The target is a DUF302 domain-containing protein from Pseudomonadota.

Target sequence: MKKIILAAAMLLTTLPGWAGSPGIYEKTIPGELETTYNSIHNNLENNGFYVIFEPNIGKNLDGMATRFGKDYNLNKLEDIRSMVFCNAAFANRLSNLDPAALALCPLHITLIQKAGQTTVLFVKPSMVAQGSPAQAVAREIETEVVKSIEAASK

Starting minibinder: SVAQFYYRRLSPKQQEQFVKQWNAYNEFYGRPEGDDADFLEFLRTPEGDEFFRDRYRRRFGEDV

A model of the two together, with the target as the first chain:
């Protein structure tokens, strides 16, 4: 009876609107996307990552709404924005250790807005580089990018 | 310039952050690193003015 009550409470409290995976870093920050987006943009550039391209995925998908019809945006996402960024020193170190690790370059993050919350999504470089001589550098990149994301939660 | 006026009124820590952002940009384009004096000169250019106004708005939520 106590075990059943605990399991039921866990099922009732929180399920995100999506599955996720161990290879995806996920951080949810209350508030509007534009605020978090600009904060992370600043934090990345303060940390040596230049933001080179900023796709507005949500706007592009909105333009396809009629074509997609009933399949359009089933999860009711309110905004989808990405930042593509680089650091030349990290890219050079990855390439020197394992040219295949350049598949991580350029780096990117995606932000999604739903229900008053912004969720930041980032493919973990350390997971991609498993078994590579570049894994330690990939983990270092991951740490610095995550630090830039986490700083936006305040 | 207007950009230089706003930059000079920032705290030393804030000024350091803008120079760091600019040096991330410099590294990406294969340009030499610069210091505060170099950044002040950069702000006199149209490129520097645009760079600063964009990052200023992102940081403070206000236009220069």
């Amino acid at each position: 009876m106590k075990k059943i009550i605990l399991a039921a409470a866990m099922l009732l409290t929180t399920l995100p609107g999506w599955a996720g995976s161990p290879g995806i870093y996920e951080k949810t920050i209350p508030g509007e996307l534009e605020t978090t987006y600009n904060s992370i943009h600043n934090n990345l550039e303060n940390n040596g990552f230049y933001v080179i391209f900023e796709p507005n995925i949500g706007k592009n998908l909105d333009g396809m709404a009629t074509r997609f019809g009933k399949d359009y945006n089933l999860n009711k996402l309110e905004d989808i924005r990405s930042m593509v960024f680089c650091n030349a020193a990290f890219a050079n170190r990855l390439s020197n250790l394992d040219p295949a690790a350049l598949a991580l370059c350029p780096l990117h993050i995606t932000l999604i807005q739903k229900a008053g919350q912004t969720t930041v999504l980032f493919v973990k470089p350390s997971m991609v580089a498993q078994g590579s001589p570049a894994q330690a550098v990939a983990r270092e990149i991951e740490t610095e990018v995550v630090k830039s994301i986490e700083a936006a939660s305040k | 310039s207007v950009a230089q006026f706003y930059y000079r009124r920032l705290s030393p820590k804030q000024q350091e952050q803008f120079v760091k952002q600019w040096n991330a940009y410099n590294e990406f384009y294969g340009r030499p690193e610069g210091d505060d004096a170099d950044f002040l000169e950069f702000l006199r250019t149209p490129e520097g003015d645009e760079f600063f106004r964009d990052r200023y708005r992102r940081r403070f939520g206000e236009d220069v």

Every structure and outcome here comes from a model's prediction, not from an experiment.

Our first mutant changes the binder's F to L at position 28. Given this edit, the model expects greatly diminished binding compared with the starting design, our baseline. F28, on helix 2, rests against the target's Y50, I52 and C86. With leucine, the binder can't be placed reliably, perhaps because the smaller side chain leaves that hydrophobic patch poorly covered.

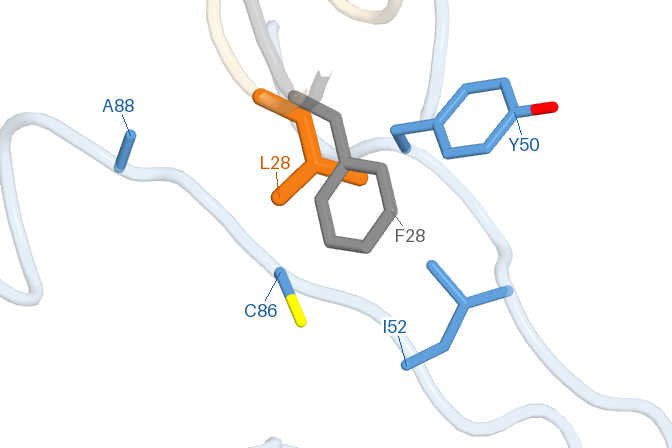
F to L at position 28, with the old side chain in gray, the new in orange, and target residues Y50, I52, C86 and A88 in blue. Dashes in these pictures mark polar contacts in a single prediction; the text counts only contacts that most of the models share.

Next is Q to R at position 21, also on helix 2. The predicted effect is unfavorable for binding. The glutamine hydrogen-bonds to the target's N42 and N46. Arginine keeps the bond to N42 and adds a salt bridge to the target's E45, but drops the bond to N46. Elsewhere, binder K20 gains a bond to the N46 backbone, and binder A24 loses touch with target Y50. Apparently the gains don't repay the disturbance.

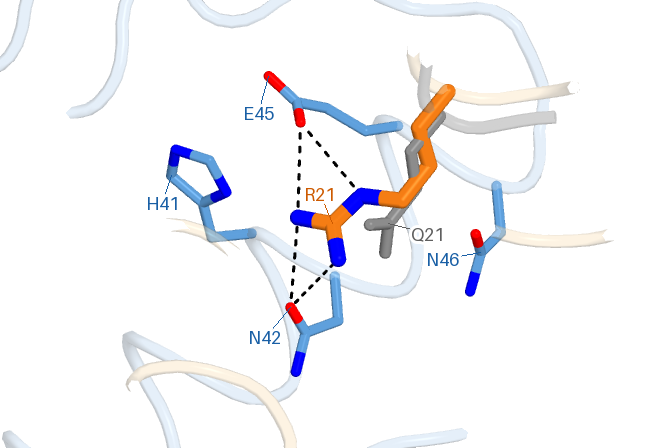
Q to R at position 21, beside target residues N42, E45 and N46.

On helix 4, take R to Y at position 55. Per the model, binding moves sharply downward from the baseline. R55 forms a salt bridge with the target's E45, which a neutral tyrosine can't do, and the mutant has no dependable docking.

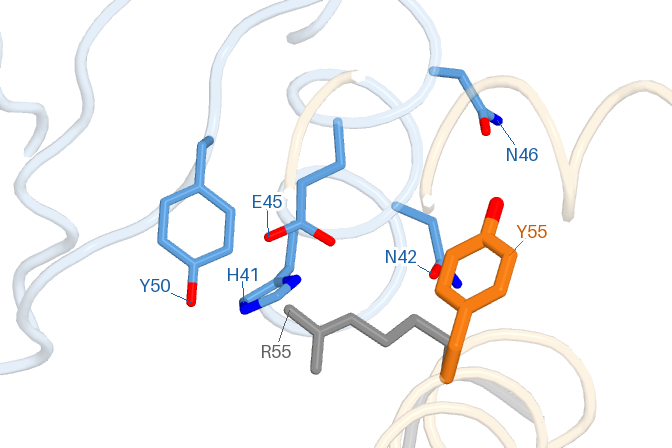
R to Y at position 55, laid onto the earlier design's pose, near target residues N42, E45 and Y50.

Now two edits together on helix 2: K to G at position 20 and E to Y at position 27. Given both, the model expects diminished binding. Position 20 only grazes the target either way, while the tyrosine extends position 27's contact from target A88 to A89 as well. Binder Q21 leaves target N46 and hydrogen-bonds to target E45, which binder A24 now touches too. Glycine may also loosen the helix, but we can't separate the edits.

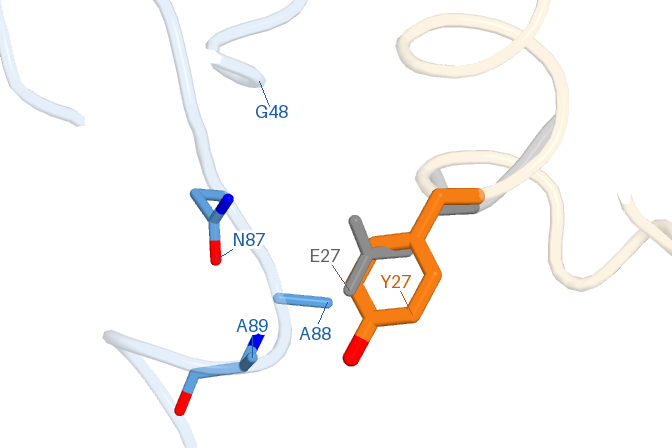
E to Y at position 27, with target residues N87, A88 and A89.

What about R to L at position 55? The predicted effect is strongly unfavorable. Leucine suits a helix, but offers no charge to the target's E45, and the model no longer settles on a bound arrangement.

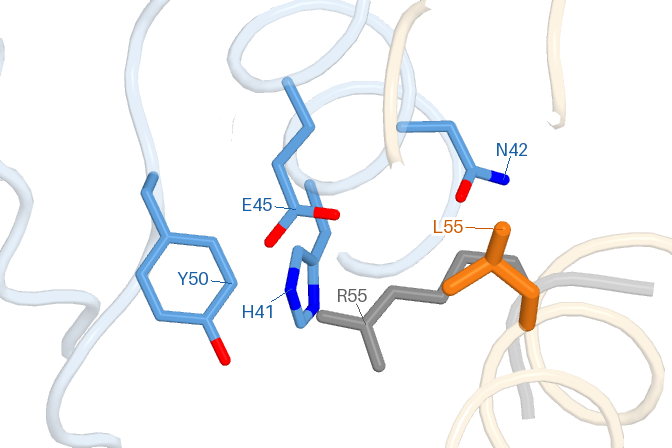
R to L at position 55, near target residues H41, N42, E45 and Y50.

One turn along helix 4, we have R to Y at position 58. Modelled binding falls far below the baseline. R58 hydrogen-bonds to the target's N38, lies against N38 and H41, and pairs with the charge of E54. Tyrosine probably can't supply that combination, and the binder's placement becomes uncertain.

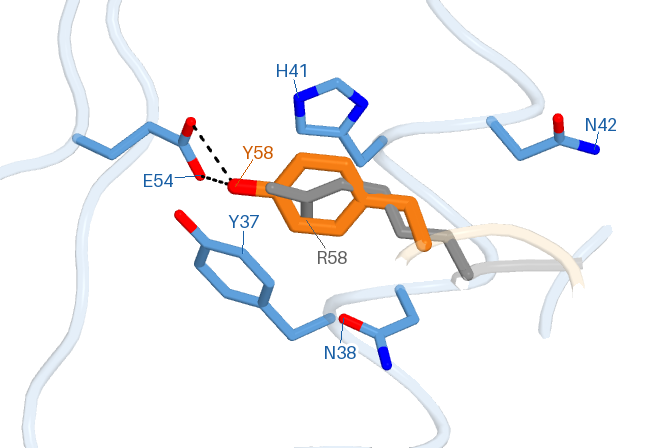
R to Y at position 58, among target residues N38, H41 and E54.

Back on helix 2, consider F to Y at position 28. Given this edit, the model expects improved binding, and the mutant becomes our baseline. The ring still meets the target's Y50, I52 and C86. The partners are the same, so they don't tell us what the hydroxyl adds.

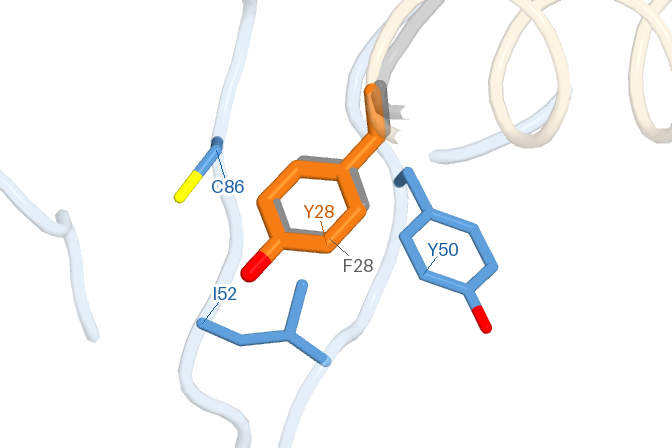
F to Y at position 28, against target residues Y50, I52 and C86.

On that background comes R to M at position 55. The computed effect is strongly unfavorable for binding. Methionine is long and flexible like arginine, yet no convincing complex emerges. With aromatic, branched and flexible replacements faring alike, the likely requirement is a positive charge facing the target's E45.

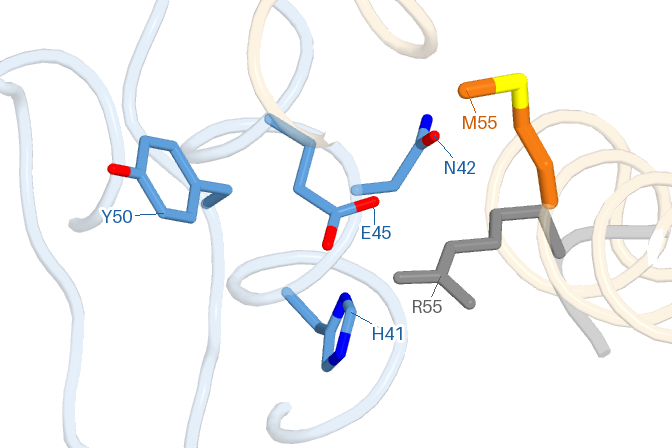
R to M at position 55, near target residues H41, N42, E45 and Y50.

Next, E to L at position 27. Per the model, binding moves neither up nor down to speak of, so we keep the glutamate. Both side chains lean on the target's A88, which suggests that this contact doesn't need a charge.

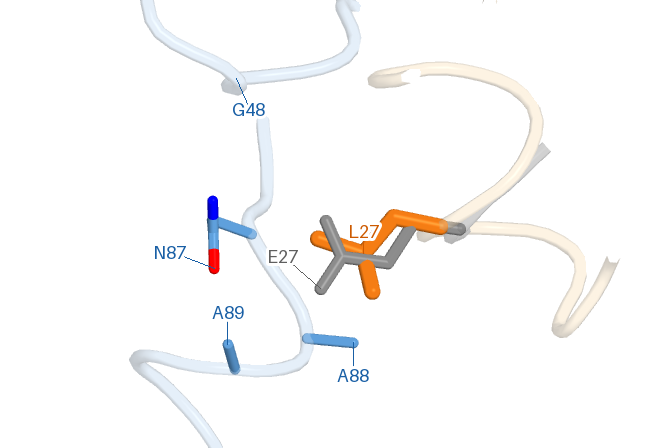
E to L at position 27, with target residues N87, A88 and A89.

Now R to F at position 57, on helix 4. The model expects essentially unaltered binding, and the baseline stays. Neither residue makes lasting contact with the target, which may be why this arginine is replaceable when its neighbor seems so important.

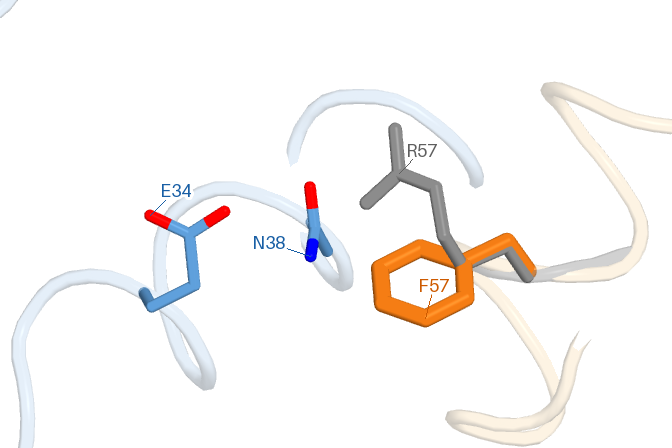
R to F at position 57, with target residues E34 and N38.

Take E to W at position 27. The predicted effect is unfavorable. Where glutamate sits against the target's A88, tryptophan only brushes A88 and A89. Binder Q21 also leaves target N46 and hydrogen-bonds to E45, as it does in the mutant carrying Y27. A bulky ring here may nudge helix 2 out of position.

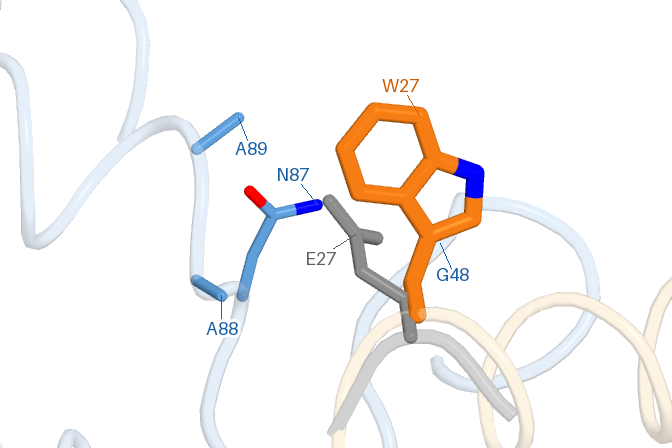
E to W at position 27, with target residues N87, A88 and A89.

On the same helix, consider Y to M at position 25. Per the model, binding moves upward, and M25 joins Y28 in the baseline. Old and new residues both touch the target's Y50. Flexible methionine may fit that ring more comfortably, though the contacts alone don't show why.

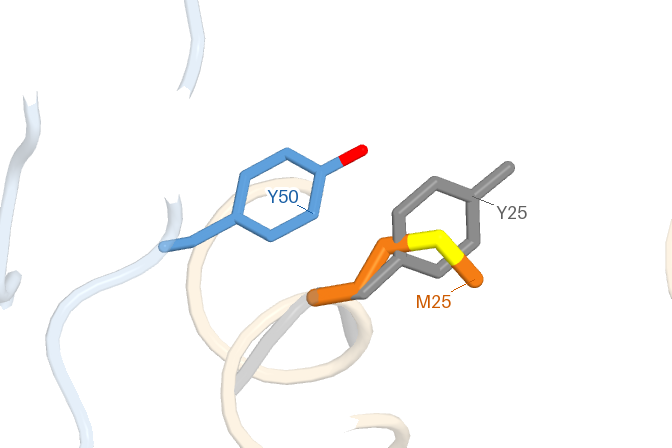
Y to M at position 25, beside target residue Y50.

Then comes Y to I at position 28. Given this edit, the model expects much diminished binding. Isoleucine still reaches the target's Y50 and C86, but loses I52 and picks up N87 and A88. Together with the leucine mutant, this suggests that the patch wants an aromatic ring, and that being hydrophobic isn't enough.

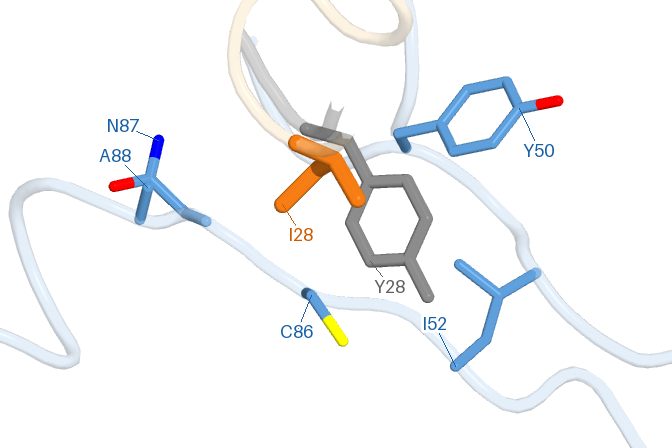
Y to I at position 28, among target residues Y50, I52, C86, N87 and A88.

On helix 4, we have R to Y at position 59. The predicted effect is roughly neutral, and the edit isn't kept. Either side chain just skims the target's N42. Binder Q21 loses its hydrogen bond to N42, at no evident cost.

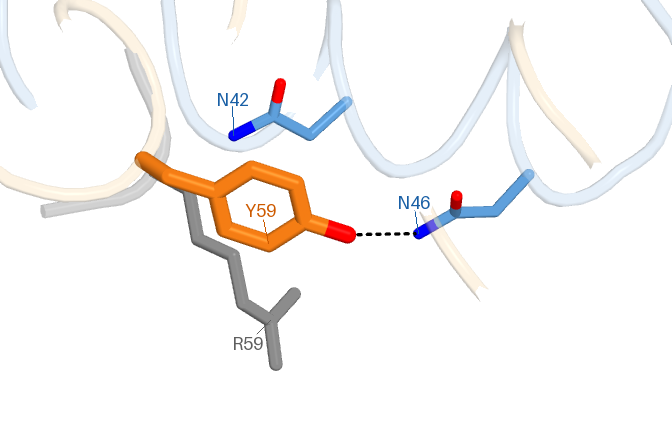
R to Y at position 59, near target residues N42 and N46.

Next is Q to R at position 17, on helix 2. Modelled binding stays about level, so the baseline stands. Both residues lie against the target's N46. Binder Q21 trades its hydrogen bond with N46 for one with target E45, so that trade alone probably doesn't explain the earlier setbacks. In the mutants with rings at position 27, Q21 also loses its packing against N46.

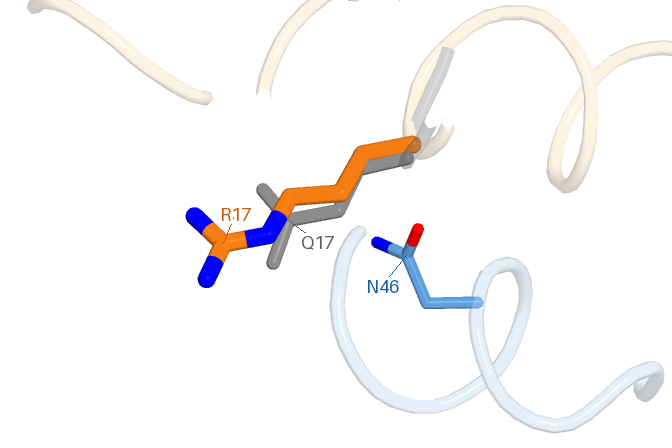
Q to R at position 17, beside target residue N46.

Now a pair: Q to N at position 17 and R to K at position 59. Given these edits, the model expects improved binding, and both enter the baseline. N17 still rests on the target's N46, K59 remains at the fringe of target N42, and binder Q21 gives up its hydrogen bond to N42. Each edit shortens a side chain while keeping its character, but the contacts don't explain the gain, and neither can take the credit alone.

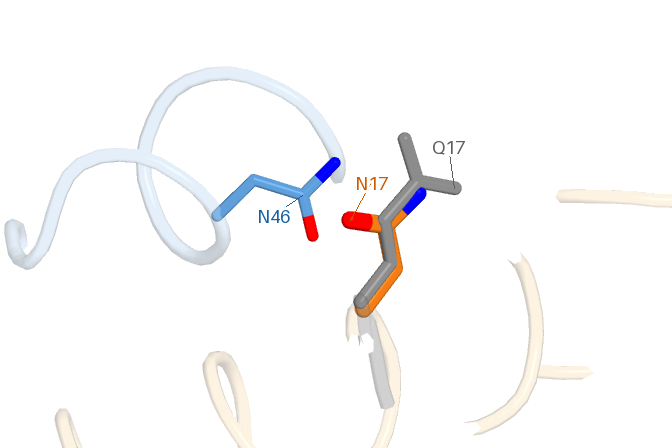
Q to N at position 17, beside target residue N46.

Over on helix 1, take A to S at position 3. The predicted effect is about neutral for binding, and we keep the alanine. Neither residue engages the target consistently, so the added hydroxyl has no obvious partner there.

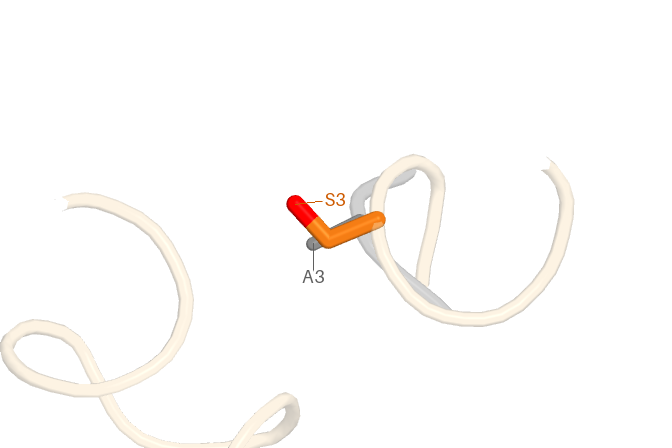
A to S at position 3, with no target residue close enough to be drawn.

The best design therefore carries Q to N at position 17, Y to M at position 25, F to Y at position 28 and R to K at position 59. Its predicted binding is far better than the starting design's, and the model is confident of its interface.

Final sequence: SVAQFYYRRLSPKQQENFVKQWNAMNEYYGRPEGDDADFLEFLRTPEGDEFFRDRYRRKFGEDV

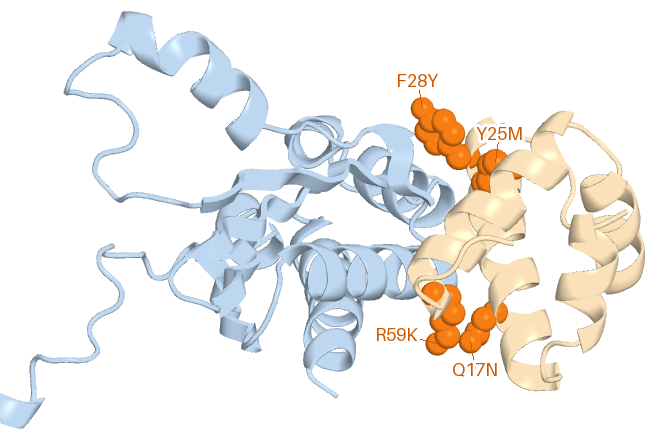
The final complex, with the target in pale blue, the binder in pale orange, and side chains that differ from the start as orange spheres.

So what does this target want? On the binder's helix 4, the predictions favor arginine at position 55, facing target E45, and at position 58, facing target N38, H41 and E54. On helix 2, they favor an aromatic ring at position 28, tyrosine over phenylalanine, to cover target Y50, I52 and C86. The binder's A24, M25 and Y29 gather around that same Y50, with methionine preferred to tyrosine at position 25.

Beside the target's N46, the predictions favor neutral amides: glutamine at binder position 21, and asparagine at 17, at least when paired with lysine at 59. Binder positions 3 and 57 tolerate the edits tried, and position 27 accepts glutamate or leucine against target A88. The predictions argue against uncharged replacements at 55 or 58, branched aliphatic residues at 28, arginine at 21, and tryptophan, or possibly any large ring, at 27.